# Side-chain swaps at an antibody interface with a GNAT family acetyltransferase

The target is a GNAT family acetyltransferase from Fructobacillus.

Target sequence: MQFISLNQNNHDYWETIYREAFPASERIAFQELKQKAANHDQIKMVVLVDGEQNVGIAYFVDIKEKAFVLYLAVDQSIRGRGIGGQTLSALKDHYPKGIILESESTLEGADNQQQRKARYHFYLKNGFIDTKKITHNMGRDFHLLTTNLACSVADYLSSMKILGQRTSVT

Starting antibody Fv, numbered sequentially along each chain: VH: QVKLVQSGAEVKKPGASVKVSCKASGYNLRNLVAAWVRQAPGQGLEWIGEINVGDDTTNYAQKFQGRATMTADTSTSTVYMELSSLRSEDTAVYYCARRKQLRKTLDVWGQGTTVTVSS VL: DIQMTQSPSSLSASVGDRVTITCQASQDINDRLNWYQQKPGKAPKLLIYYADTLKSGVPSRFSGSGSGTDYTFTISSLQPEDIATYYCQQYLSYPWTFGGGTKVEIK

In silico complex, binder last:
């Protein structure tokens, strides 16, 4: 699986998958994401490619052998099981000291509670560990998950600072 | 497996141009960033520039601005580097290499193309 | 342009010796540095990226260190197959630039 930077041939694909995968309340404007990635070399905005086929998108901060993933989505038009797991495996290969991400809190009854639980359990099934920290940003609460407990709250906070996102951890 | 195969050796006179090809196999060329690096006899590596086929954009070292032109032909899965107004100091082995987009490393190299510029 | 000053330009050492090569950037490159090995008649081969991270399959006797403007490449115990020229390369800003190279030979 390959990580291909956003370009003139794939930017429509990236935006399409992004809008399909994330509701407007979770979305930073596409042009803002594009500009931040262009101006900060630690910010990676990529299409995920398996062979010659686009299979998804990611937006993350590269902290050398670690990464904080802000957005990750598999192309829903791909019907094969395991593309999500293959994507996480590819990220783990590039970031052997750990991946950090946020999954919407499952602790409160929300309209999309079943989707939140399904996403949370998907990450746990794929080797993520719940740090037991709760993050708050964009008016929402998240579980802070990692593949390696050596990934610190400081790694998360520095990544959010690079992204220009205000956040707090409890 | 990604493979880069370059065109054969060239002998040119001063003032001529040379166009070196680099054919990529096992890879969608639209996802390629190809760097060009040269090495004069007994000398170090010199970055000429790169072409991002996905953006149709190029970056050249200032020394080669106006003389180097990098292009791509997706129908033949081939990238090209043309160097004009050749001088004897352009005698070198010219390499194409894939530049990875996440780690920005030159991880797959062509075999090199020897260009000799002599009067 | 970011200039990369690599030293020494050549060295000779015995099998088993520790070999150290330095690379100095004309400005802070924030670890955006690769190290390549080139054997005679061959294309260069990546050994180390991001200043200190070994590429998969590279022997552990190779290492990189440093930060800011000053970077070091080390072979902890020189082997006969390590006869090559070594290059640093920065990728912080265009144009990408290489150091002048260090030719390593066995005494």
């Amino acid at each position: 699986m390959q990580f291909i930077s956003l370009n003139q041939n794939n930017h429509d694909y990236w935006e399409t998958i992004y809008r399909e995968a994330f509701p407007a309340s979770e979305r930073i404007a596409f042009q803002e994401l594009k500009q931040k990635a262009a101006n900060h070399d630690q910010i990676k905005m990529v299409v995920l490619v398996d062979g010659e086929q686009n299979v998804g998108i990611a937006y993350f901060v590269d902290i050398k052998e670690k990464a904080f993933v802000l957005y990750l989505a598999v192309d829903q038009s791909i019907r094969g099981r395991g593309i999500g797991g293959q994507t996480l495996s590819a990220l783990k290969d590039h970031y052997p000291k750990g991946i950090i991400l946020e999954s919407e809190s499952t602790l409160e009854g929300a309209d999309n509670q079943q989707q939140r639980k399904a996403r949370y359990h998907f990450y746990l099934k794929n080797g993520f560990i719940d740090t037991k920290k709760i993050t708050h940003n964009m008016g929402r609460d998240f579980h802070l998950l990692t593949t390696n407990l050596a990934c610190s709250v400081a790694d998360y906070l520095s990544s959010m600072k690079i992204l220009g996102q205000r956040t707090s951890v409890t | 497996q990604v493979k880069l195969v370059q065109s054969g050796a060239e002998v040119k006179k001063p003032g001529a141009s040379v166009k070196v090809s680099c054919k990529a196999s096992g890879y969608n060329l639209r996802n390629l960033v190809a760097a060009w690096v040269r090495q004069a006899p007994g000398q170090g590596l010199e970055w000429i520039g790169e072409i991002n086929v996905g953006d149709d954009t190029t970056n050249y070292a200032q020394k080669f601005q106006g003389r180097a032109t990098m292009t791509a032909d997706t129908s033949t899965s081939t990238v090209y580097m043309e160097l004009s107004s050749l001088r004897s100091e352009d005698t070198a082995v010219y390499y194409c290499a894939r530049r990875k987009q996440l780690r920005k490393t030159l991880d797959v190299w062509g075999q090199g193309t020897t260009v000799t510029v002599s009067s | 342009d970011i200039q990369m000053t690599q030293s020494p330009s050549s060295l000779s050492a015995s099998v088993g010796d520790r070999v150290t090569i330095t690379c100095q950037a004309s400005q802070d490159i924030n670890d955006r540095l690769n190290w390549y090995q080139q054997k005679p008649g061959k294309a260069p081969k990546l050994l180390i990226y991001y200043a200190d991270t070994l590429k998969s399959g590279v022997p552990s006797r190779f290492s990189g260190s440093g930060s800011g403007t000053d970077y070091t490449f080390t072979i902890s115990s020189l082997q006969p197959e390590d006869i090559a020229t070594y290059y640093c390369q920065q990728y912080l800003s265009y144009p990408w630039t290489f150091g002048g190279g260090t030719k390593v030979e066995i005494k």

All structures and binding outcomes described here are computed predictions, and none has been measured in an assay.

## The heavy CDR3 loop and its flanking contacts

Step 1 makes three swaps in the starting design, the initial baseline: heavy Tyr27Asp, heavy Leu102Ile and light Arg32Lys. Heavy Tyr27 lies against target Gln2 and hydrogen-bonds to it, while light Arg32 forms a salt bridge with target Asp41. Heavy Leu102 nestles among target Phe3, Lys44, Phe60 and His94, its backbone bonding to Lys44. Predicted binding suffers greatly, and the baseline stands. The variant cannot be placed reliably on the target, so its contacts are unknown and no single swap can be blamed.

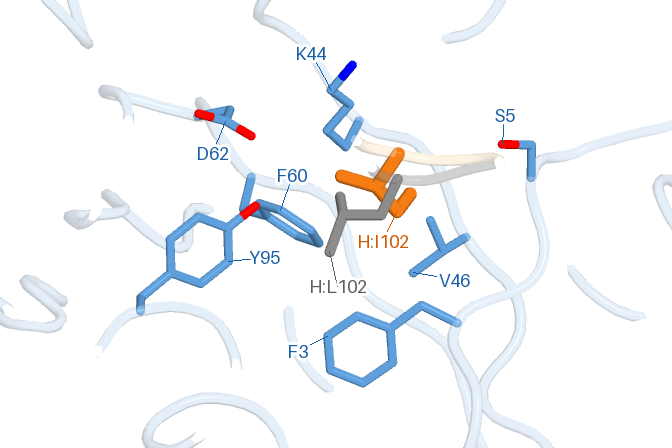
Heavy Leu102Ile near target Phe3, Lys44 and Phe60, with the old side chain gray, the new one orange and target residues blue. Only one of the repeated predictions is pictured each time, with dashes for its possible hydrogen bonds; a bond that most other predictions lack is treated as absent in the text.

Step 2 is heavy Gln101Glu. The glutamine rests on target strand residues Ile4 and Ser5 and hydrogen-bonds to the Ser5 backbone. The predicted call is worse, and the swap is dropped. No dependable pose emerges. Glutamate has nearly the same shape, so the likely cost is its charge or the loss of the amide's hydrogen-bond donor.

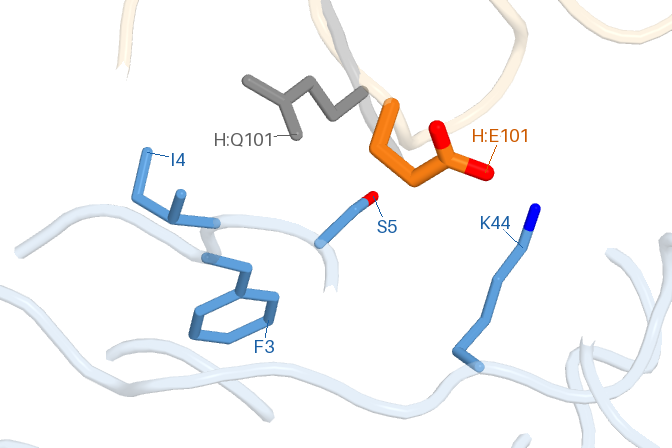
Heavy Gln101Glu beside target Phe3, Ile4, Ser5 and Lys44.

Step 3, heavy Arg103Lys, replaces an arginine that pairs with target Asp62, touches Tyr95 and bonds to the backbones of Lys64 and His94. The prediction flags an affinity gain, and the swap enters the baseline. Lysine keeps these contacts except the bond to His94. The contacts alone do not explain the gain, though a smaller cation may fit more easily beside Asp62.

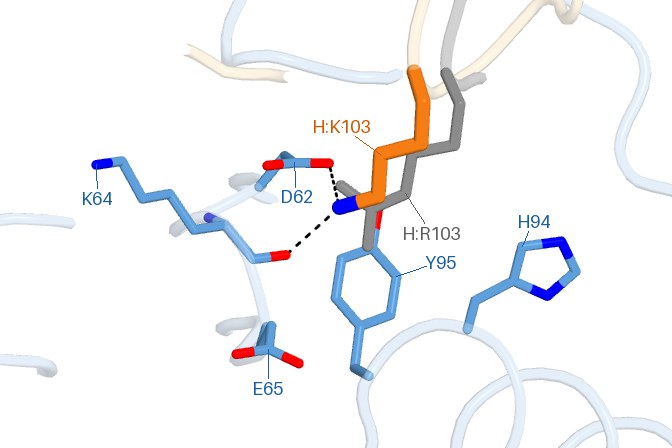
Heavy Arg103Lys among target Asp62, Lys64, His94 and Tyr95.

## The CDR2 loops and the heavy CDR3 contacts

Step 4 considers heavy Gly54His, heavy Asp55Lys and light Tyr50Phe. The glycine backbone bonds to target Asn9, the aspartate meets target Asn7 and Gln8 and bonds to the latter's backbone, and the tyrosine leans on target Lys64. Relative to the baseline, computed affinity is sharply lowered, and the set is discarded. With no trustworthy pose, the effects of added bulk, reversed charge and a lost hydroxyl cannot be separated.

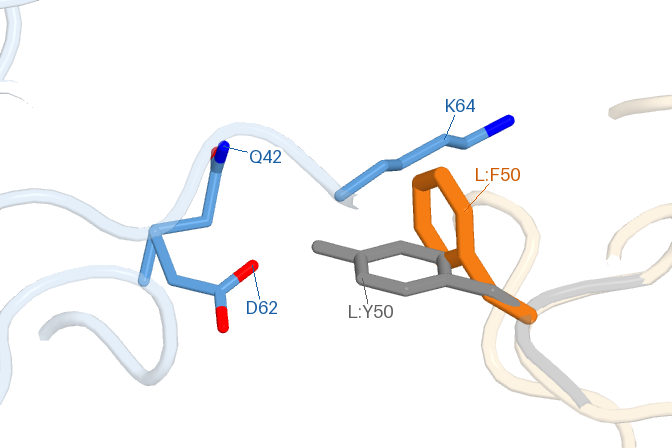
Light Tyr50Phe, laid onto the earlier design's pose, near target Gln42, Asp62 and Lys64.

Step 5 combines heavy Asp55Arg, heavy Lys103Val and light Tyr50Ile. The old residues engage, respectively, target Asn7 and Gln8; Asp62, Lys64 and Tyr95; and Lys64 again. The swaps are expected to lower affinity greatly and are not kept. The binding geometry is uncertain. Valine cannot form the salt bridge to Asp62, which plausibly contributes, but the other swaps may matter as much.

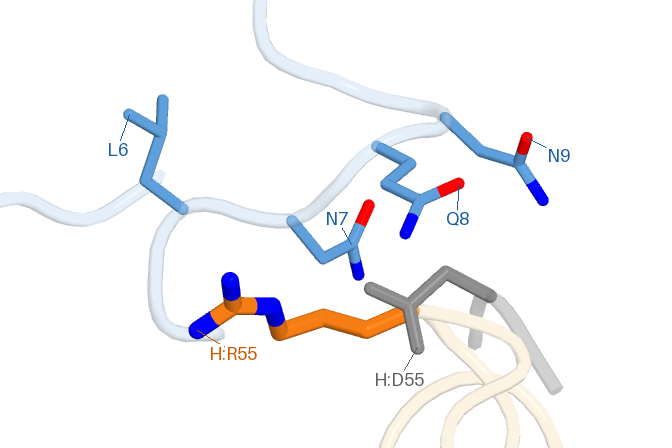
Heavy Asp55Arg, laid onto the earlier design's pose, beside target Asn7, Gln8 and Asn9.

Step 6, heavy Leu102Thr, alters only the residue seated among target Phe3, Lys44, Phe60 and His94. Modelled binding suffers, so leucine stays. Threonine retains the Phe3 and Lys44 contacts, including the backbone bond, but no longer reaches Phe60 or His94. New contacts from heavy Arg98 to target Gln2 and from heavy Gln101 to target Ser5 do not compensate. This largely aromatic patch probably needs a longer, more hydrophobic side chain.

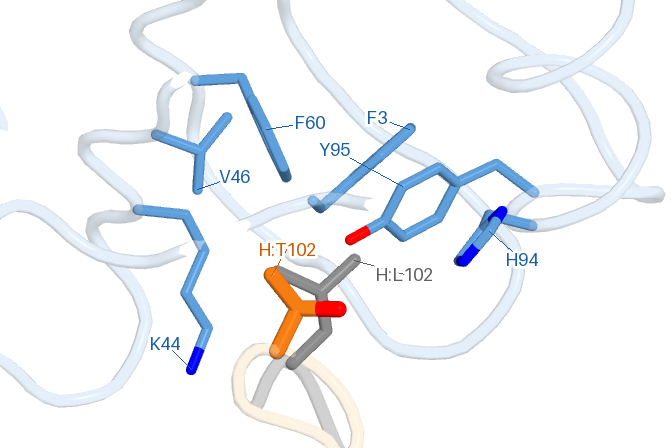
Heavy Leu102Thr with target Phe3, Lys44, Phe60 and His94.

## The target loops around Glu52 and Glu65

Step 7 makes heavy Asn28Thr in CDR1, where the asparagine only grazes target Gly51 and Glu52. The computed call is better, and the variant becomes the baseline. Threonine bonds to the Gly51 backbone and lies against Glu52, while heavy Asn31 gains its own bond to that backbone. The branched, less flexible side chain may help the two loops settle together.

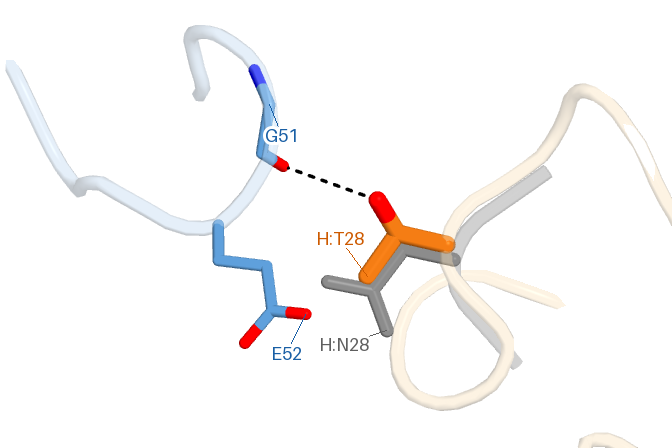
Heavy Asn28Thr beside target Gly51 and Glu52.

Step 8 introduces heavy Thr28Asp, heavy Arg30Glu and light Thr53Arg. Heavy Thr28 holds the contacts just described, heavy Arg30 bonds to target Asn54 and the Glu52 backbone, and light Thr53 touches target Glu65. The prediction flags a large affinity loss, and the baseline is retained. No reliable pose is found. Placing carboxylates near target Glu52 could cause repulsion, although no swap is tested separately.

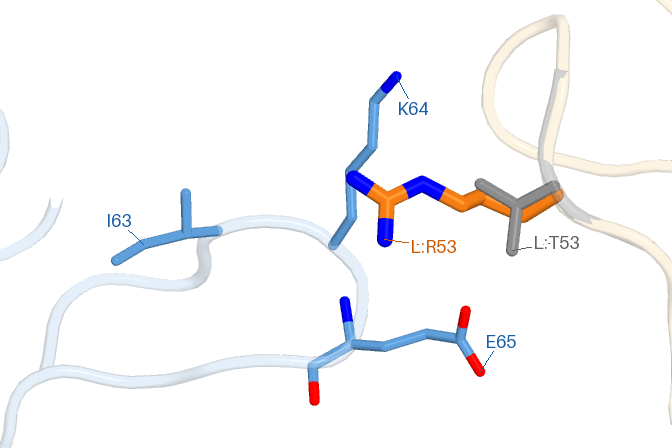
Light Thr53Arg, laid onto the earlier design's pose, near target Ile63, Lys64 and Glu65.

Step 9 considers light Thr53Val, at the CDR2 position touching target Glu65. Predicted affinity is raised, and the swap is carried forward. Valine contacts both Lys64 and Glu65 of the target. Exchanging a hydroxyl for a methyl preserves the shape and probably suits the aliphatic stems of these charged residues.

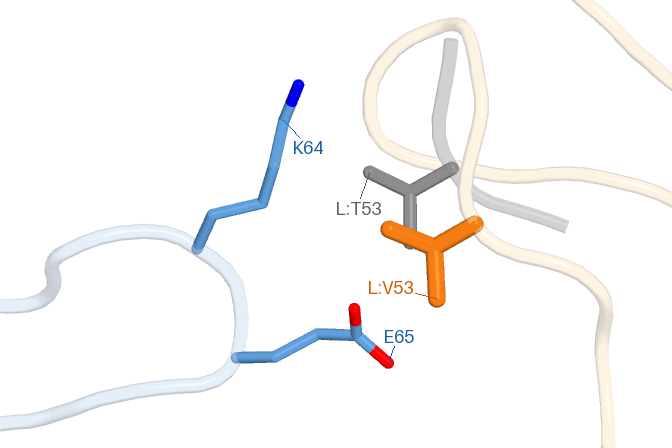
Light Thr53Val against target Lys64 and Glu65.

## The periphery and the target's N-terminal segment

Step 10 is light Asn30Ile, at a CDR1 position with no persistent target contact. It is expected to leave affinity essentially intact and is not adopted. Isoleucine likewise finds no partner.

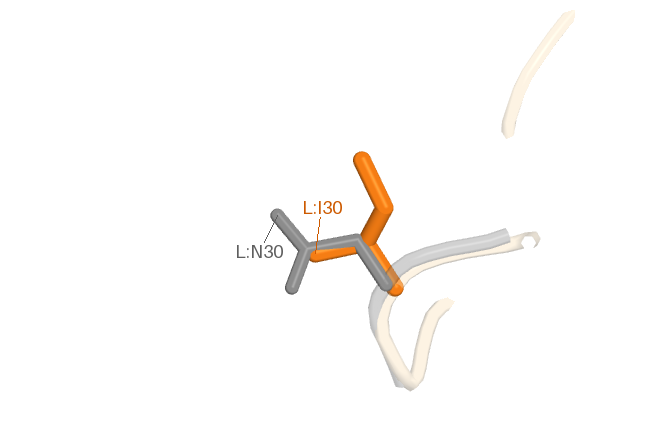
Light Asn30Ile, with no target residue close enough to draw.

Step 11, heavy Thr105Asn, changes a CDR3 residue that also lacks a stable contact. Predicted binding is about the same, and the baseline keeps threonine. Asparagine does not engage the target either, which probably explains the indifference.

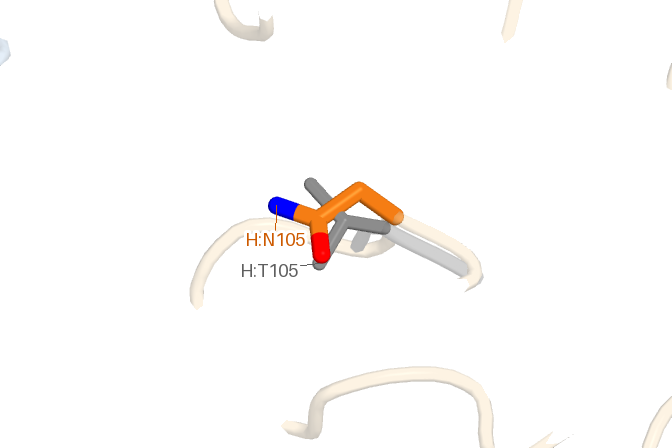
Heavy Thr105Asn, with no target residue near enough to show.

Step 12 is heavy Gln101Ile. In the current baseline, the glutamine touches target Ile4 and bonds to both the backbone and side chain of Ser5. The modelled call is worse, and glutamine remains. Isoleucine keeps the Ile4 contact but loses the Ser5 bonds, and a new bond from heavy Asn31 to target Gln2 does not compensate. Together with the glutamate result, this suggests a need for a neutral side chain that can hydrogen-bond.

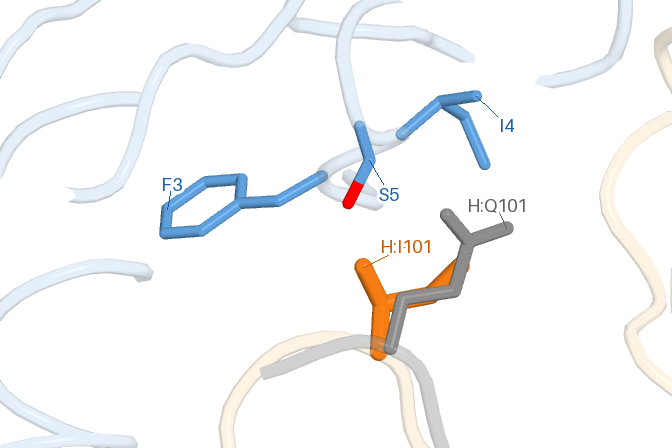
Heavy Gln101Ile along target Phe3, Ile4 and Ser5.

Step 13, heavy Arg99Glu, reverses the charge of a CDR3 residue with no lasting target contact. The prediction flags little change in affinity, and the swap is set aside. Glutamate is equally unengaged, so charge here appears to matter little.

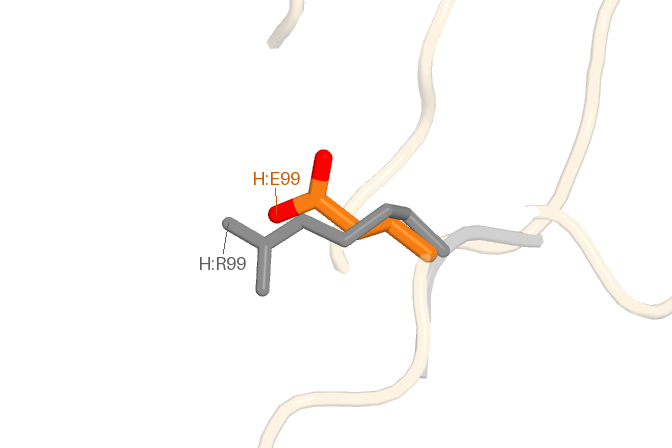
Heavy Arg99Glu, with no target residue within drawing range.

Step 14 considers heavy Tyr27Leu, heavy Asp55Pro and light Leu92Ile. The tyrosine touches and bonds to target Gln2, the aspartate touches target Asn7, and the light CDR3 leucine has no regular partner. Computed affinity is lowered, and the baseline holds. Heavy Leu27 loses Gln2, heavy Pro55 meets Asn7 and Gln8 with a backbone bond to the latter, and light Ile92 stays unengaged. Losing Gln2 is a plausible cause, but proline's constraint on the loop cannot be excluded.

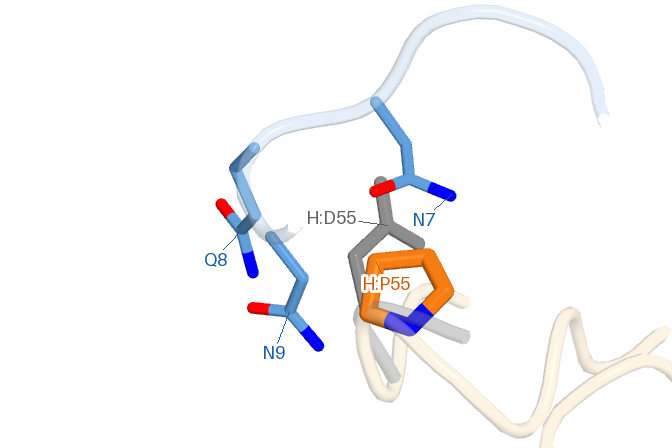
Heavy Asp55Pro beside target Asn7, Gln8 and Asn9.

## The contacts around target Ile4 and Lys64

Step 15 makes heavy Tyr27Asn, Gln101Thr and Lys103Gln. The old residues engage, respectively, target Gln2; Ile4 and Ser5; and Asp62 and the Lys64 backbone. The swaps are expected to lower affinity severely and are discarded. Heavy Asn27 still bonds to Gln2, which heavy Asn31 now also engages. However, heavy Thr101 merely skims target Phe3, Ser5 and Lys44, and heavy Gln103 only brushes target His94 and Tyr95. Losing the Ser5 bonds and the Asp62 salt bridge together probably accounts for much of the decline.

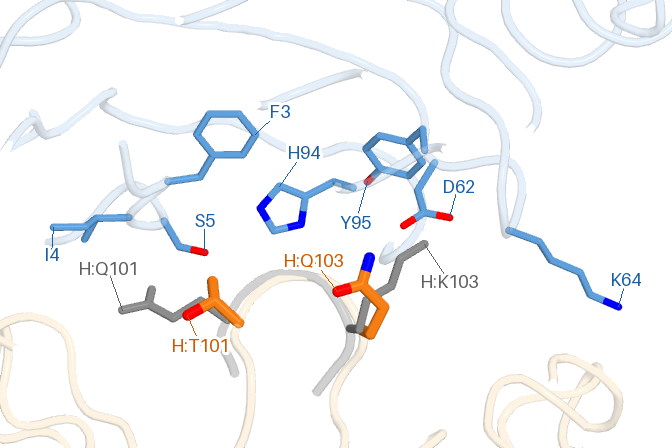
Heavy Gln101Thr and Lys103Gln with target Ile4, Ser5, Asp62, Lys64, His94 and Tyr95.

Step 16 combines heavy Lys100Thr, heavy Thr105Asn and light Asp31Glu. Neither heavy residue contacts the target consistently, whereas the light CDR1 aspartate forms a salt bridge with target Lys64. Predicted binding improves, and all three swaps join the baseline. Glutamate keeps the bridge and the heavy positions remain unengaged, so the contacts do not explain the gain. Longer reach to Lys64 or an altered CDR3 conformation might contribute, but no swap can be credited individually, and heavy Thr105Asn alone was neutral earlier.

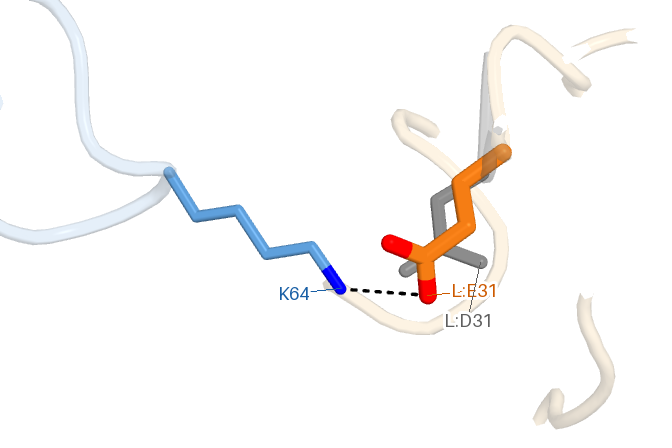
Light Asp31Glu beside target Lys64.

Step 17, heavy Asn31Ala, shortens a CDR1 residue that touches target Ile4 and bonds to the Gly51 backbone. The predicted call is no appreciable difference, and asparagine stays. Alanine keeps only the Ile4 contact, and the interface also loses heavy Thr28's contact with target Glu52, heavy Asp55's bond to target Gln8 and heavy Gln101's contact with Ile4. Heavy Arg30 gains contacts with target Ile4, Val49 and the Glu52 backbone, which may offset these losses.

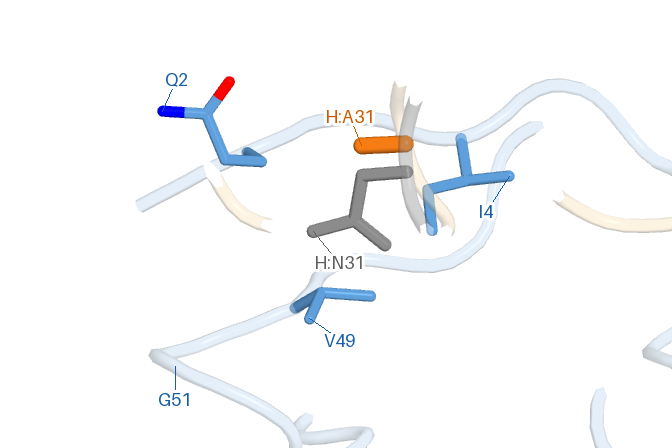
Heavy Asn31Ala near target Gln2, Ile4, Val49 and Gly51.

## The interface as a whole

The best design is the baseline from step 16, which is predicted to bind far better than the start. It carries heavy Asn28Thr, Lys100Thr, Arg103Lys and Thr105Asn, with light Asp31Glu and Thr53Val.

Final sequence: VH: QVKLVQSGAEVKKPGASVKVSCKASGYTLRNLVAAWVRQAPGQGLEWIGEINVGDDTTNYAQKFQGRATMTADTSTSTVYMELSSLRSEDTAVYYCARRTQLKKNLDVWGQGTTVTVSS VL: DIQMTQSPSSLSASVGDRVTITCQASQDINERLNWYQQKPGKAPKLLIYYADVLKSGVPSRFSGSGSGTDYTFTISSLQPEDIATYYCQQYLSYPWTFGGGTKVEIK

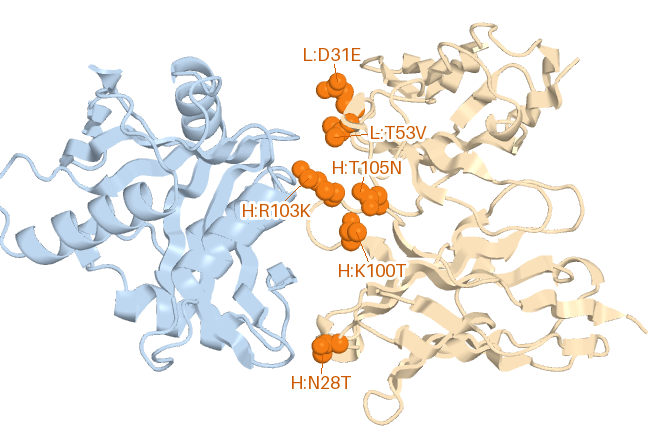
The final complex, with the target pale blue, the binder pale orange and side chains that differ from the start as orange spheres.

The predictions favor an interface built on heavy CDR3: a neutral amide at 101 to bond with target Ser5, leucine at 102 to cover the patch around target Phe3 and Phe60, and a cation at 103 to pair with target Asp62, with lysine preferred to arginine. At the edges they favor small branched residues, namely threonine at heavy 28 beside target Gly51 and Glu52, and valine at light 53 against target Lys64 and Glu65.

The best model also has heavy Tyr27 on target Gln2, heavy Gly54 and Asp55 along target Asn7 to Asn9, light Arg32 paired with target Asp41, and light Glu31, Tyr50 and Asp52 around target Lys64, although their individual contributions are not isolated. Single swaps at positions without stable contacts change predicted binding little. The predictions disfavor an acidic or purely hydrophobic residue at heavy 101 and a short polar one at heavy 102. On the weaker evidence of combined swaps, they also caution against replacing heavy Tyr27, removing the charge at heavy 103, or placing cations at heavy 55 or acids at heavy 28 and 30.